# Nanobody substitutions against cyanophage baseplate Pam3 plug gp18 domain-containing protein

Target, from Enterobacterales: MITIGLQSGLADQTSELAIGSETMTLRVKWNQRFNFWSLSLYDRESSIIIGGIRMVRDAPLLQNLRVPNIDGEFIFIRQFGDKAEADFNSLGNDFVLVYITREEINAVIS

Starting nanobody (both chains numbered sequentially): QVQLVESGGSLVQPGGSLRLSCAASGRTLFLVTMGWFRQAPGKEREFVAAINLDLGTTNYADSAKGRFTLSRDNTKNTVYLQMNSLKPDDTAVYYCAAGVINFRSPGKLGYKYWGQGTQVTVSS

Predicted structure:
């Protein structure tokens, strides 16, 4: 399980992740028009893998998508506080993004 | 199966300090947060503080801010609550709790595991 720290007040932020044997770029952007955070993934050649999906709390973000070189799931969770959704100023601290492998998920639910 | 063992509860004078410890054991891989709750006689259990085990980021109840500090050890399986400037109103049983992801409803975090509690008494 990989925990991804996020910063409040940064409308556009990137991190590098090692997923399996691949290094990928994670991008988290604020959509000011509709007031939500979005997630994108890019490969090491900066080609888009996942384009701008909404970071919905308490749901698997990849869902049933067949994503190349990803055998796992991103989960956006509220770890602190009582806010219903992450806004621009509350993304850090109260909310966290977690990557978990399919193997880890299967080991828990089996 | 995760077991939480608290220690450090004691009788102290007003203005004193106390450090609580909570050690997690068992299947700790899926723990996300650990924290402290308290319950005074005749009152509902209330949140005190919590920490993300990987990031070390913390959250404090208003009653704890500026007086209490939550930290973790290098193994990330033990957390410490340093309580300073203690007041009689801090008298309670303090419970350690651990939050895990519910994989049947992914992304839902809940405090599933609880310790037995440790008594803190602040009195002259």

All structures and binding effects here were computed, not measured.

## Round 1: N59L/Y111I

Binder N59 in CDR2 rested against target F80, while Y111 in CDR3 grazed target Q79. With N59L/Y111I in place, predicted binding stayed about level, so the starting design remained the current lead. L59 kept the F80 contact and I111 made no steady one, suggesting that position 59 could accept a nonpolar side chain.

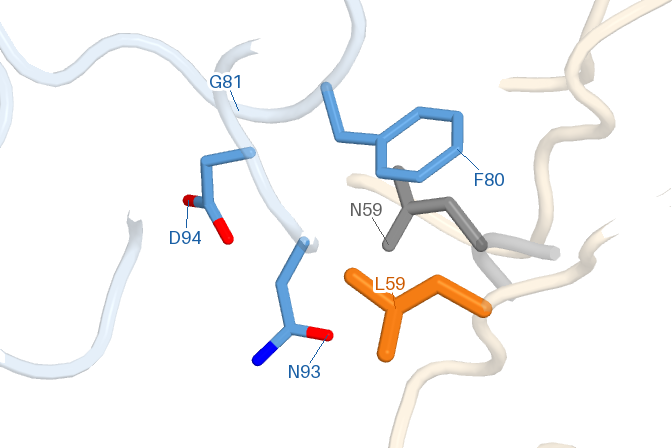
N59L near target F80, G81 and N93, with the old side chain gray, the new one orange and target residues blue. Throughout, dashed lines are the polar contacts of just the one model drawn; the text goes by what most predictions agree on, which may be fewer bonds.

## Round 2: T57F

Binder T57 in CDR2 lightly touched target Q79, F80 and N93. When it came to T57F, predicted binding got far worse. No reliable complex emerged, possibly because a phenyl ring was too bulky beside these target loops.

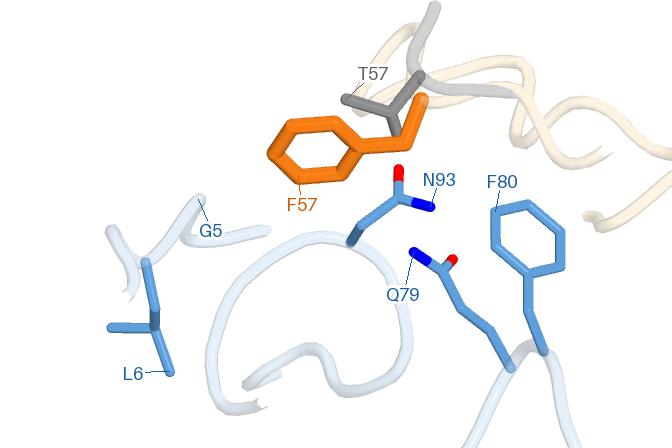
T57F overlaid on the earlier pose, near target Q79, F80 and N93.

## Round 3: T33Q

Binder T33 in CDR1 lay against target F80. On a quick pass, T33Q seemed to hurt predicted binding badly. Q33 contacted target Q79 instead, and a polar amide probably made a poor replacement for threonine's methyl group beside the aromatic ring.

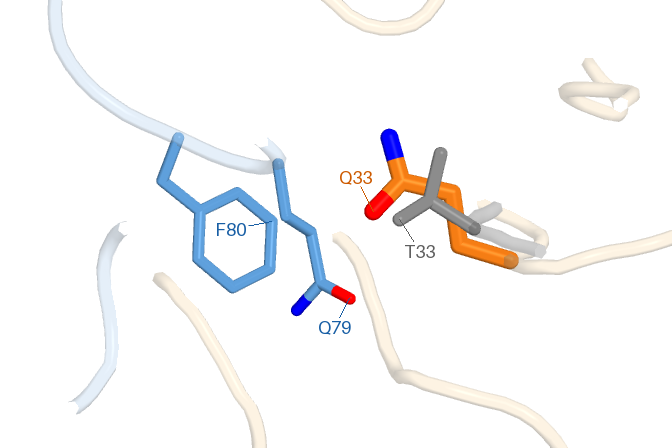
T33Q beside target Q79 and F80.

## Round 4: F30W/F103H

Binder F30 in CDR1 touched target I100, E104 and V108, and F103 in CDR3 touched target I100, I105 and V108. The F30W/F103H form performed far worse than the current lead in the predictions. Its placement was uncertain. Tryptophan may have crowded this largely hydrophobic patch, or histidine may have been too polar for it.

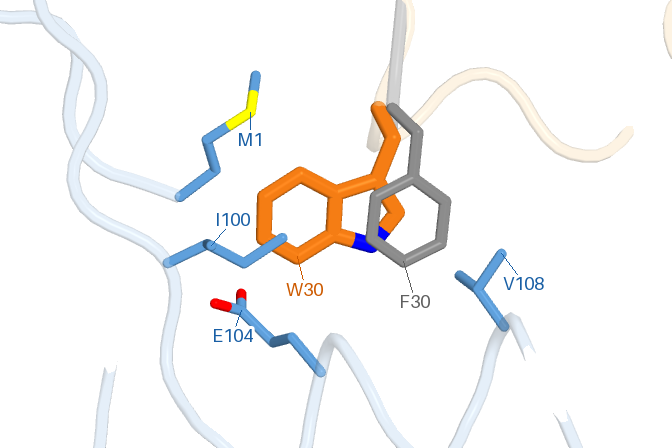
F30W overlaid on the earlier pose, near target I100, E104 and V108.

## Round 5: T57E/P106H

Binder T57 brushed target Q79, F80 and N93, while P106 in CDR3 sat against target P60. Versus the current lead, the T57E/P106H variant was predicted to be a much weaker binder. It had no dependable pose, and either the new charge or the larger residue in CDR3 could have been responsible.

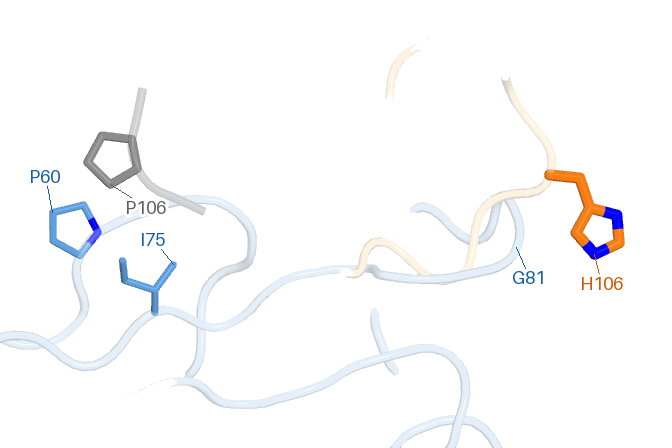
P106H overlaid on the earlier pose, near target P60, I75 and G81.

## Round 6: R27Q/T33L

In CDR1, binder R27 grazed target A107 and T33 contacted target F80. With R27Q/T33L in place, predicted binding rose, and this variant became the current lead.

Q27 had no steady contact, whereas L33 reached both Q79 and F80 of the target. Binder T57 gained a hydrogen bond to Q79, and A50 eased away from F80. Leucine plausibly covered the ring better than threonine or glutamine, though neither substitution was tested alone.

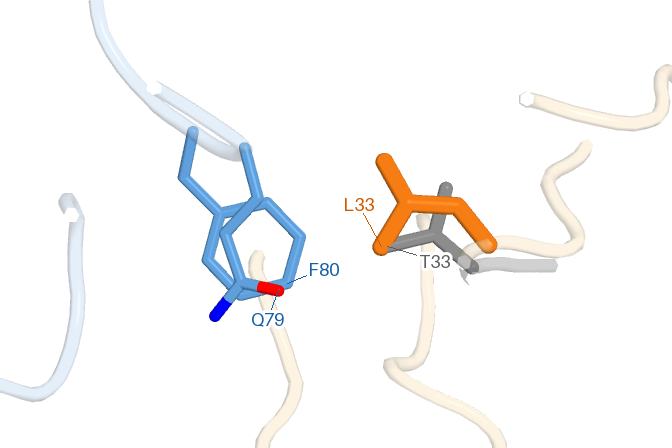
T33L beside target Q79 and F80.

## Round 7: A50W

Binder A50 in CDR2 now only skimmed target F80. For A50W, predicted binding got much worse. W50 lay against target Q79 and F80, but binder L33 lost F80 and T57 lost its hydrogen bond. The large indole apparently displaced useful neighbors.

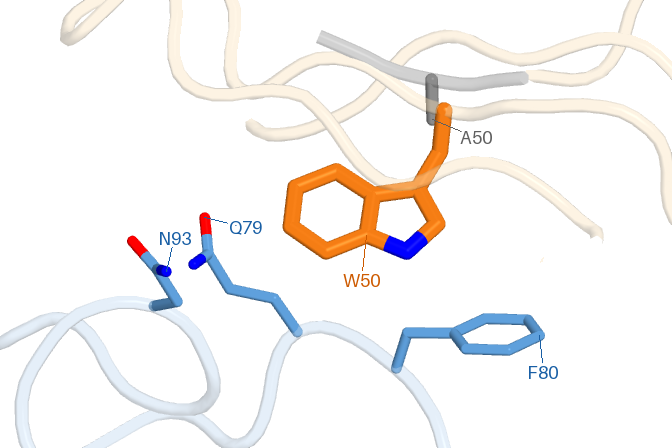
A50W near target Q79, F80 and N93.

## Round 8: I51V/I101T

Binder I51 in CDR2 had no steady target contact, while I101 in CDR3 pressed against target I77. At first look, I51V/I101T seemed very harmful to predicted binding. No convincing pose was found. Threonine may have put a hydroxyl against a hydrophobic strand, although valine could also have altered the nanobody's own packing.

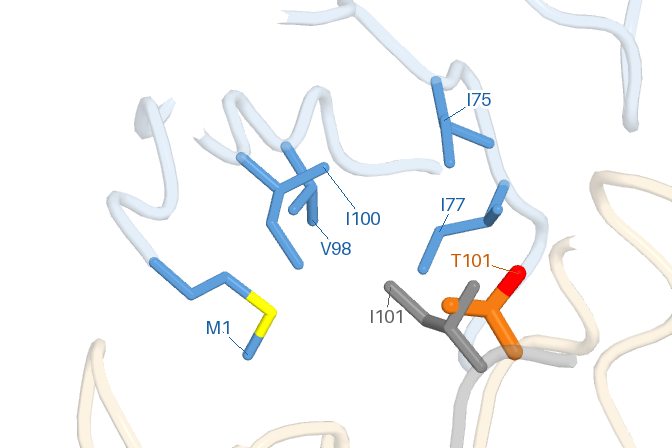
I101T near target I75, I77 and V98.

## Round 9: F30S/G107L

Binder F30 touched target I100, E104, I105 and V108, and G107 in CDR3 just reached target D58, I75 and I77. The F30S/G107L form performed better than the current lead in the predictions and replaced it.

S30 only brushed target M1 and V108, but L107 settled against target D58, P60 and I75. Binder I101 gained target V98 and F103 gained target I109, while T57 lost its hydrogen bond. Leucine probably filled space that glycine had left empty, though the smaller residue at 30 may also have helped CDR3 settle.

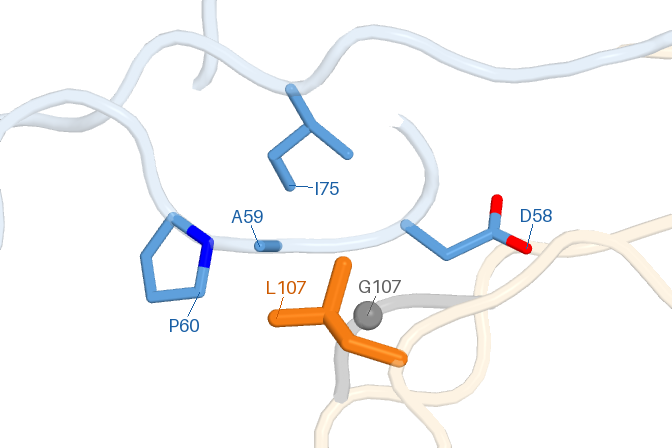
G107L near target D58, P60 and I75.

## Round 10: L29Y/V32N

In CDR1, binder L29 grazed target M1 and V32 rested on it. Versus the current lead, the L29Y/V32N variant was expected to bind far more weakly. It could not be placed reliably. Asparagine may have suited the nonpolar methionine poorly, or tyrosine may have needed too much room.

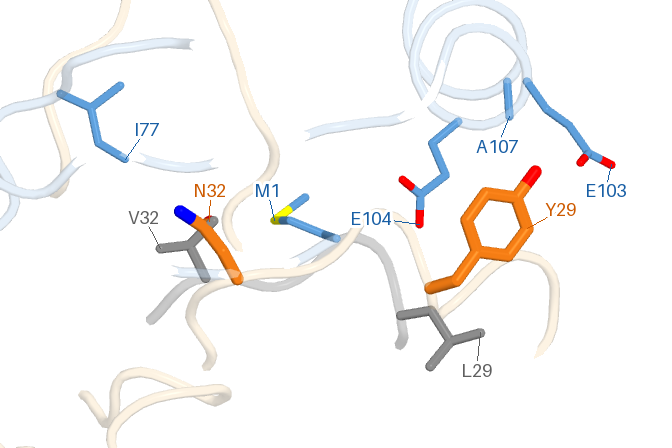
L29Y/V32N near target M1, I77 and E104.

## Round 11: P106G

Binder P106 no longer held a steady target contact. With P106G in place, predicted binding stayed about level, and the current lead was retained. G106 only grazed target D58, so the proline ring appeared dispensable in this design.

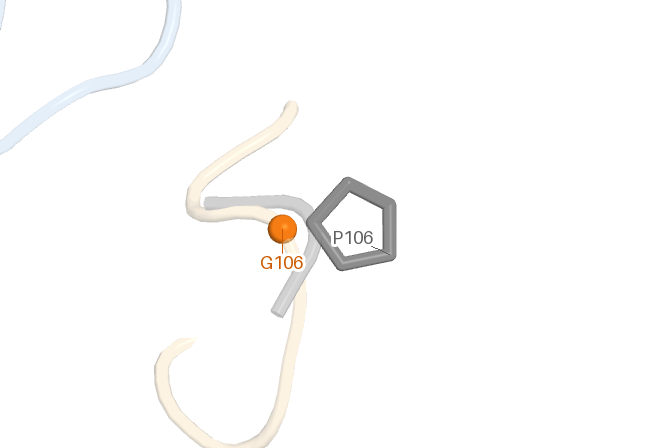
P106G, with no target residue close enough to be drawn.

## Round 12: L31I/L33Y

Binder L31 in CDR1 lightly touched target M1, and L33 lay against target Q79 and F80. When it came to L31I/L33Y, predicted binding got far worse. The pose was unreliable. Tyrosine may have overfilled the space beside F80, but an effect of isoleucine could not be excluded.

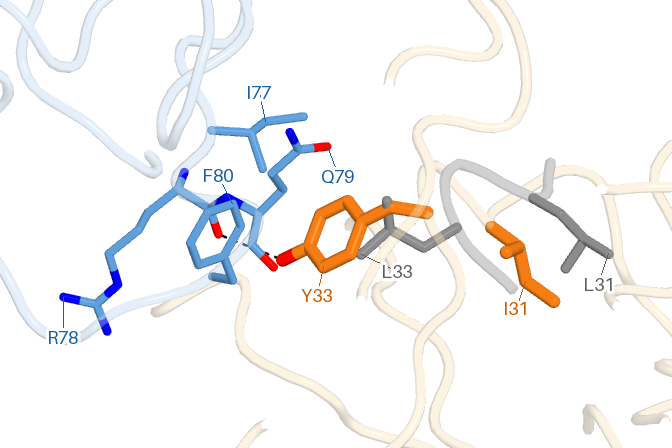
L31I/L33Y near target I77, Q79 and F80.

## Round 13: L33D/N52R

Binder L33 contacted target Q79 and F80, while N52 in CDR2 lay against Q79 and hydrogen-bonded to it. On a quick pass, L33D/N52R seemed to hurt predicted binding severely. No credible complex formed, perhaps because both substitutions brought charge to an uncharged stretch of the target.

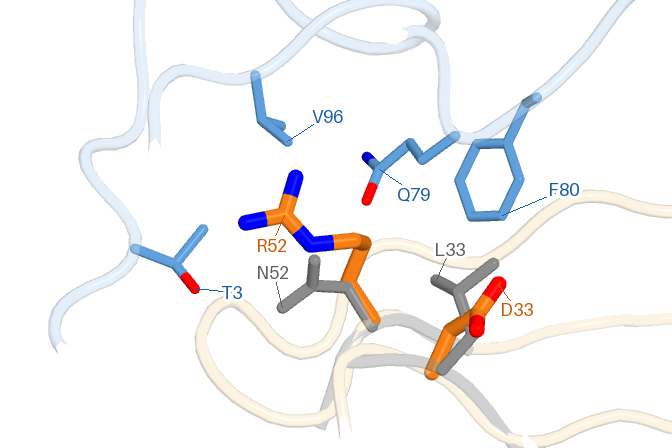
L33D/N52R overlaid on the earlier pose, near target Q79 and F80.

## Round 14: N59D

Binder N59 rested against target F80. The N59D form performed far worse than the current lead in the predictions. It lacked a dependable pose. Aspartate is about the size of asparagine, and leucine had been tolerated in round 1, so negative charge beside the ring was the likely problem.

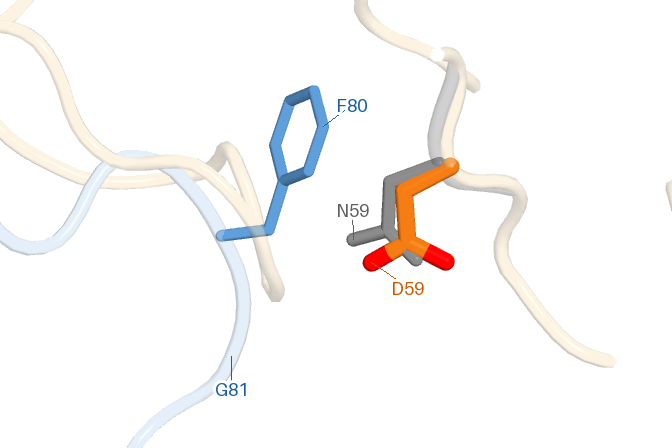
N59D overlaid on the earlier pose, near target F80 and G81.

## Round 15: D54N/I101T

Binder D54 in CDR2 hydrogen-bonded to the side chain and backbone of target T3, while I101 contacted target I77 and V98. Versus the current lead, the D54N/I101T variant was predicted to be a much weaker binder. Its position was uncertain. The shared result with round 8 cast suspicion on I101T, but asparagine is also a weaker hydrogen-bond acceptor than aspartate.

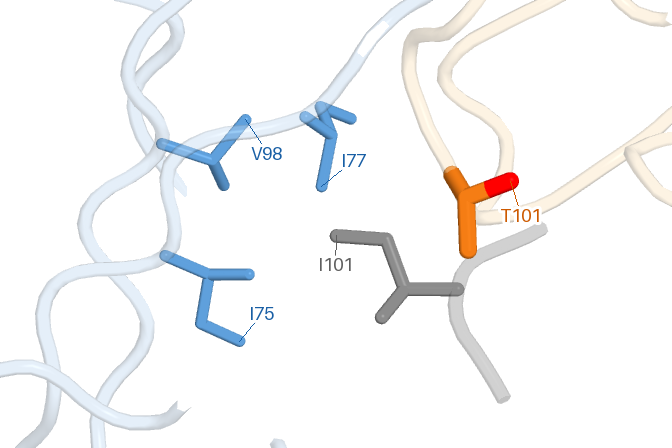
I101T overlaid on the earlier pose, near target I75, I77 and V98.

## Round 16: L107Y

Binder L107 sat against target D58, P60 and I75. With L107Y in place, predicted binding rose, making this the current lead. Y107 kept those contacts and added a backbone-to-backbone hydrogen bond with D58. Its flat ring probably fitted the proline and isoleucine well while helping the two backbones meet.

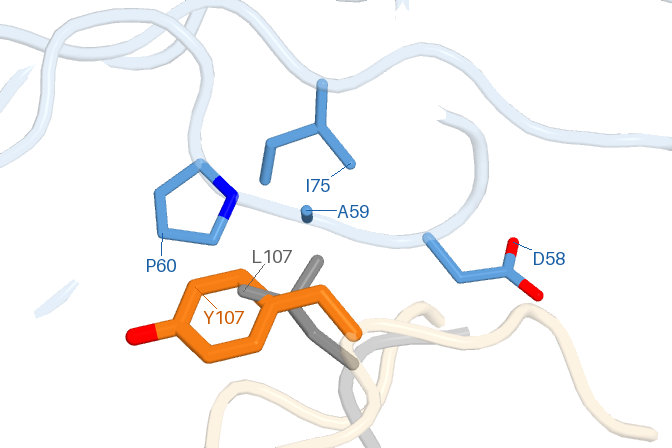
L107Y near target D58, P60 and I75.

## Round 17: Y107A

Binder Y107 touched target D58, P60 and I75 and hydrogen-bonded to the D58 backbone. For Y107A, predicted binding got much worse. A107 kept the backbone bond but lost the packing, and binder I101 lost target I75. The bond alone was apparently insufficient without a large side chain.

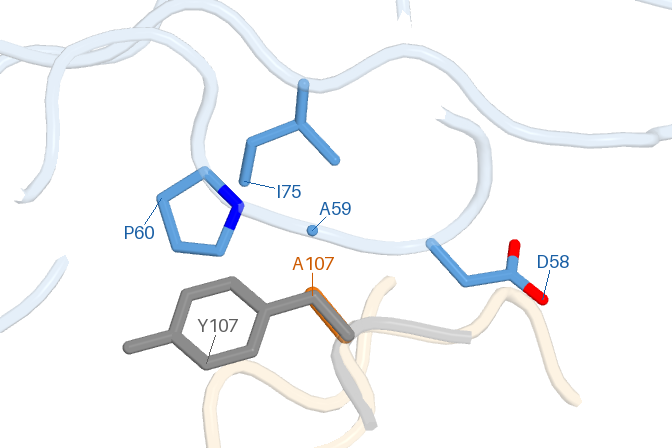
Y107A near target D58, P60 and I75.

## Round 18: S30P/Y107S

Binder S30 now rested on target V108, and Y107 covered target D58, P60 and I75. At first look, S30P/Y107S seemed very damaging to predicted binding. P30 contacted target M1 instead, while S107 kept only the backbone bond. Binder D54 also lost its bond to the target T3 backbone, I101 lost target I75, and K108 lost target D58. Removing the ring could explain the drop, as in round 17, though proline may have contributed.

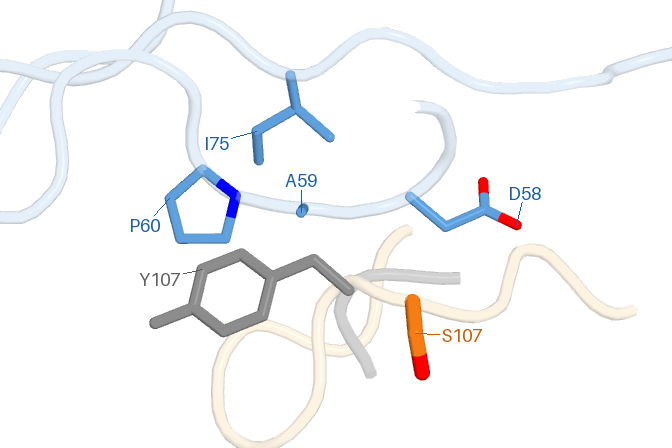
Y107S near target D58, P60 and I75.

## Final design

The best design came from round 16 and carried R27Q/F30S/T33L/G107Y. Its interface was modelled with confidence, and it was predicted to bind far better than the starting nanobody.

Final sequence: QVQLVESGGSLVQPGGSLRLSCAASGQTLSLVLMGWFRQAPGKEREFVAAINLDLGTTNYADSAKGRFTLSRDNTKNTVYLQMNSLKPDDTAVYYCAAGVINFRSPYKLGYKYWGQGTQVTVSS

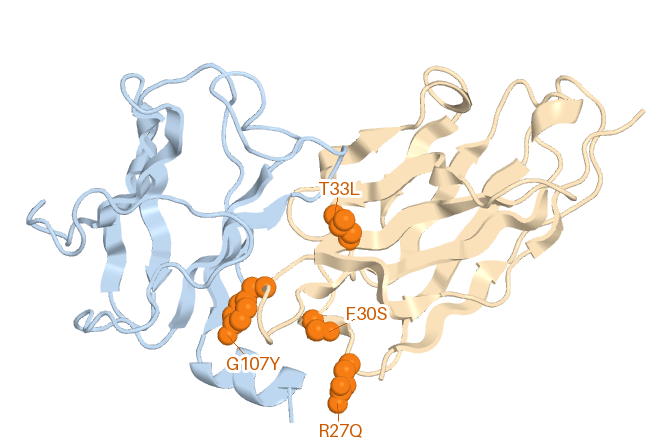
The final complex, with the target pale blue, the binder pale orange and side chains that differ from the start as orange spheres.

## What the predictions favored

The predictions favored a hydrophobic CDR3. Binder I101 covered target I75, I77 and V98, F103 reached target I75, I100, I105, V108 and I109, and L109 lay against target I77 and Q79. The clearest preference was for a large side chain at binder position 107, against target D58, P60 and I75, where tyrosine outperformed leucine and alanine fared poorly.

Around target Q79 and F80, the models favored uncharged residues of modest size: leucine at binder position 33, alanine at 50, threonine at 57, and asparagine or perhaps leucine at 59. Binder N52 and D54 supplied hydrogen bonds to target Q79 and T3, respectively, and V32 covered target M1. Position 30 did not need an aromatic ring in the presence of a large residue at 107.

The predictions argued against bulky aromatics at binder positions 50 and 57, glutamine at 33, negative charge at 59 and small residues at 107. Polar replacements at 32, 101 and 103 also looked unfavorable, though these were only tested alongside other substitutions.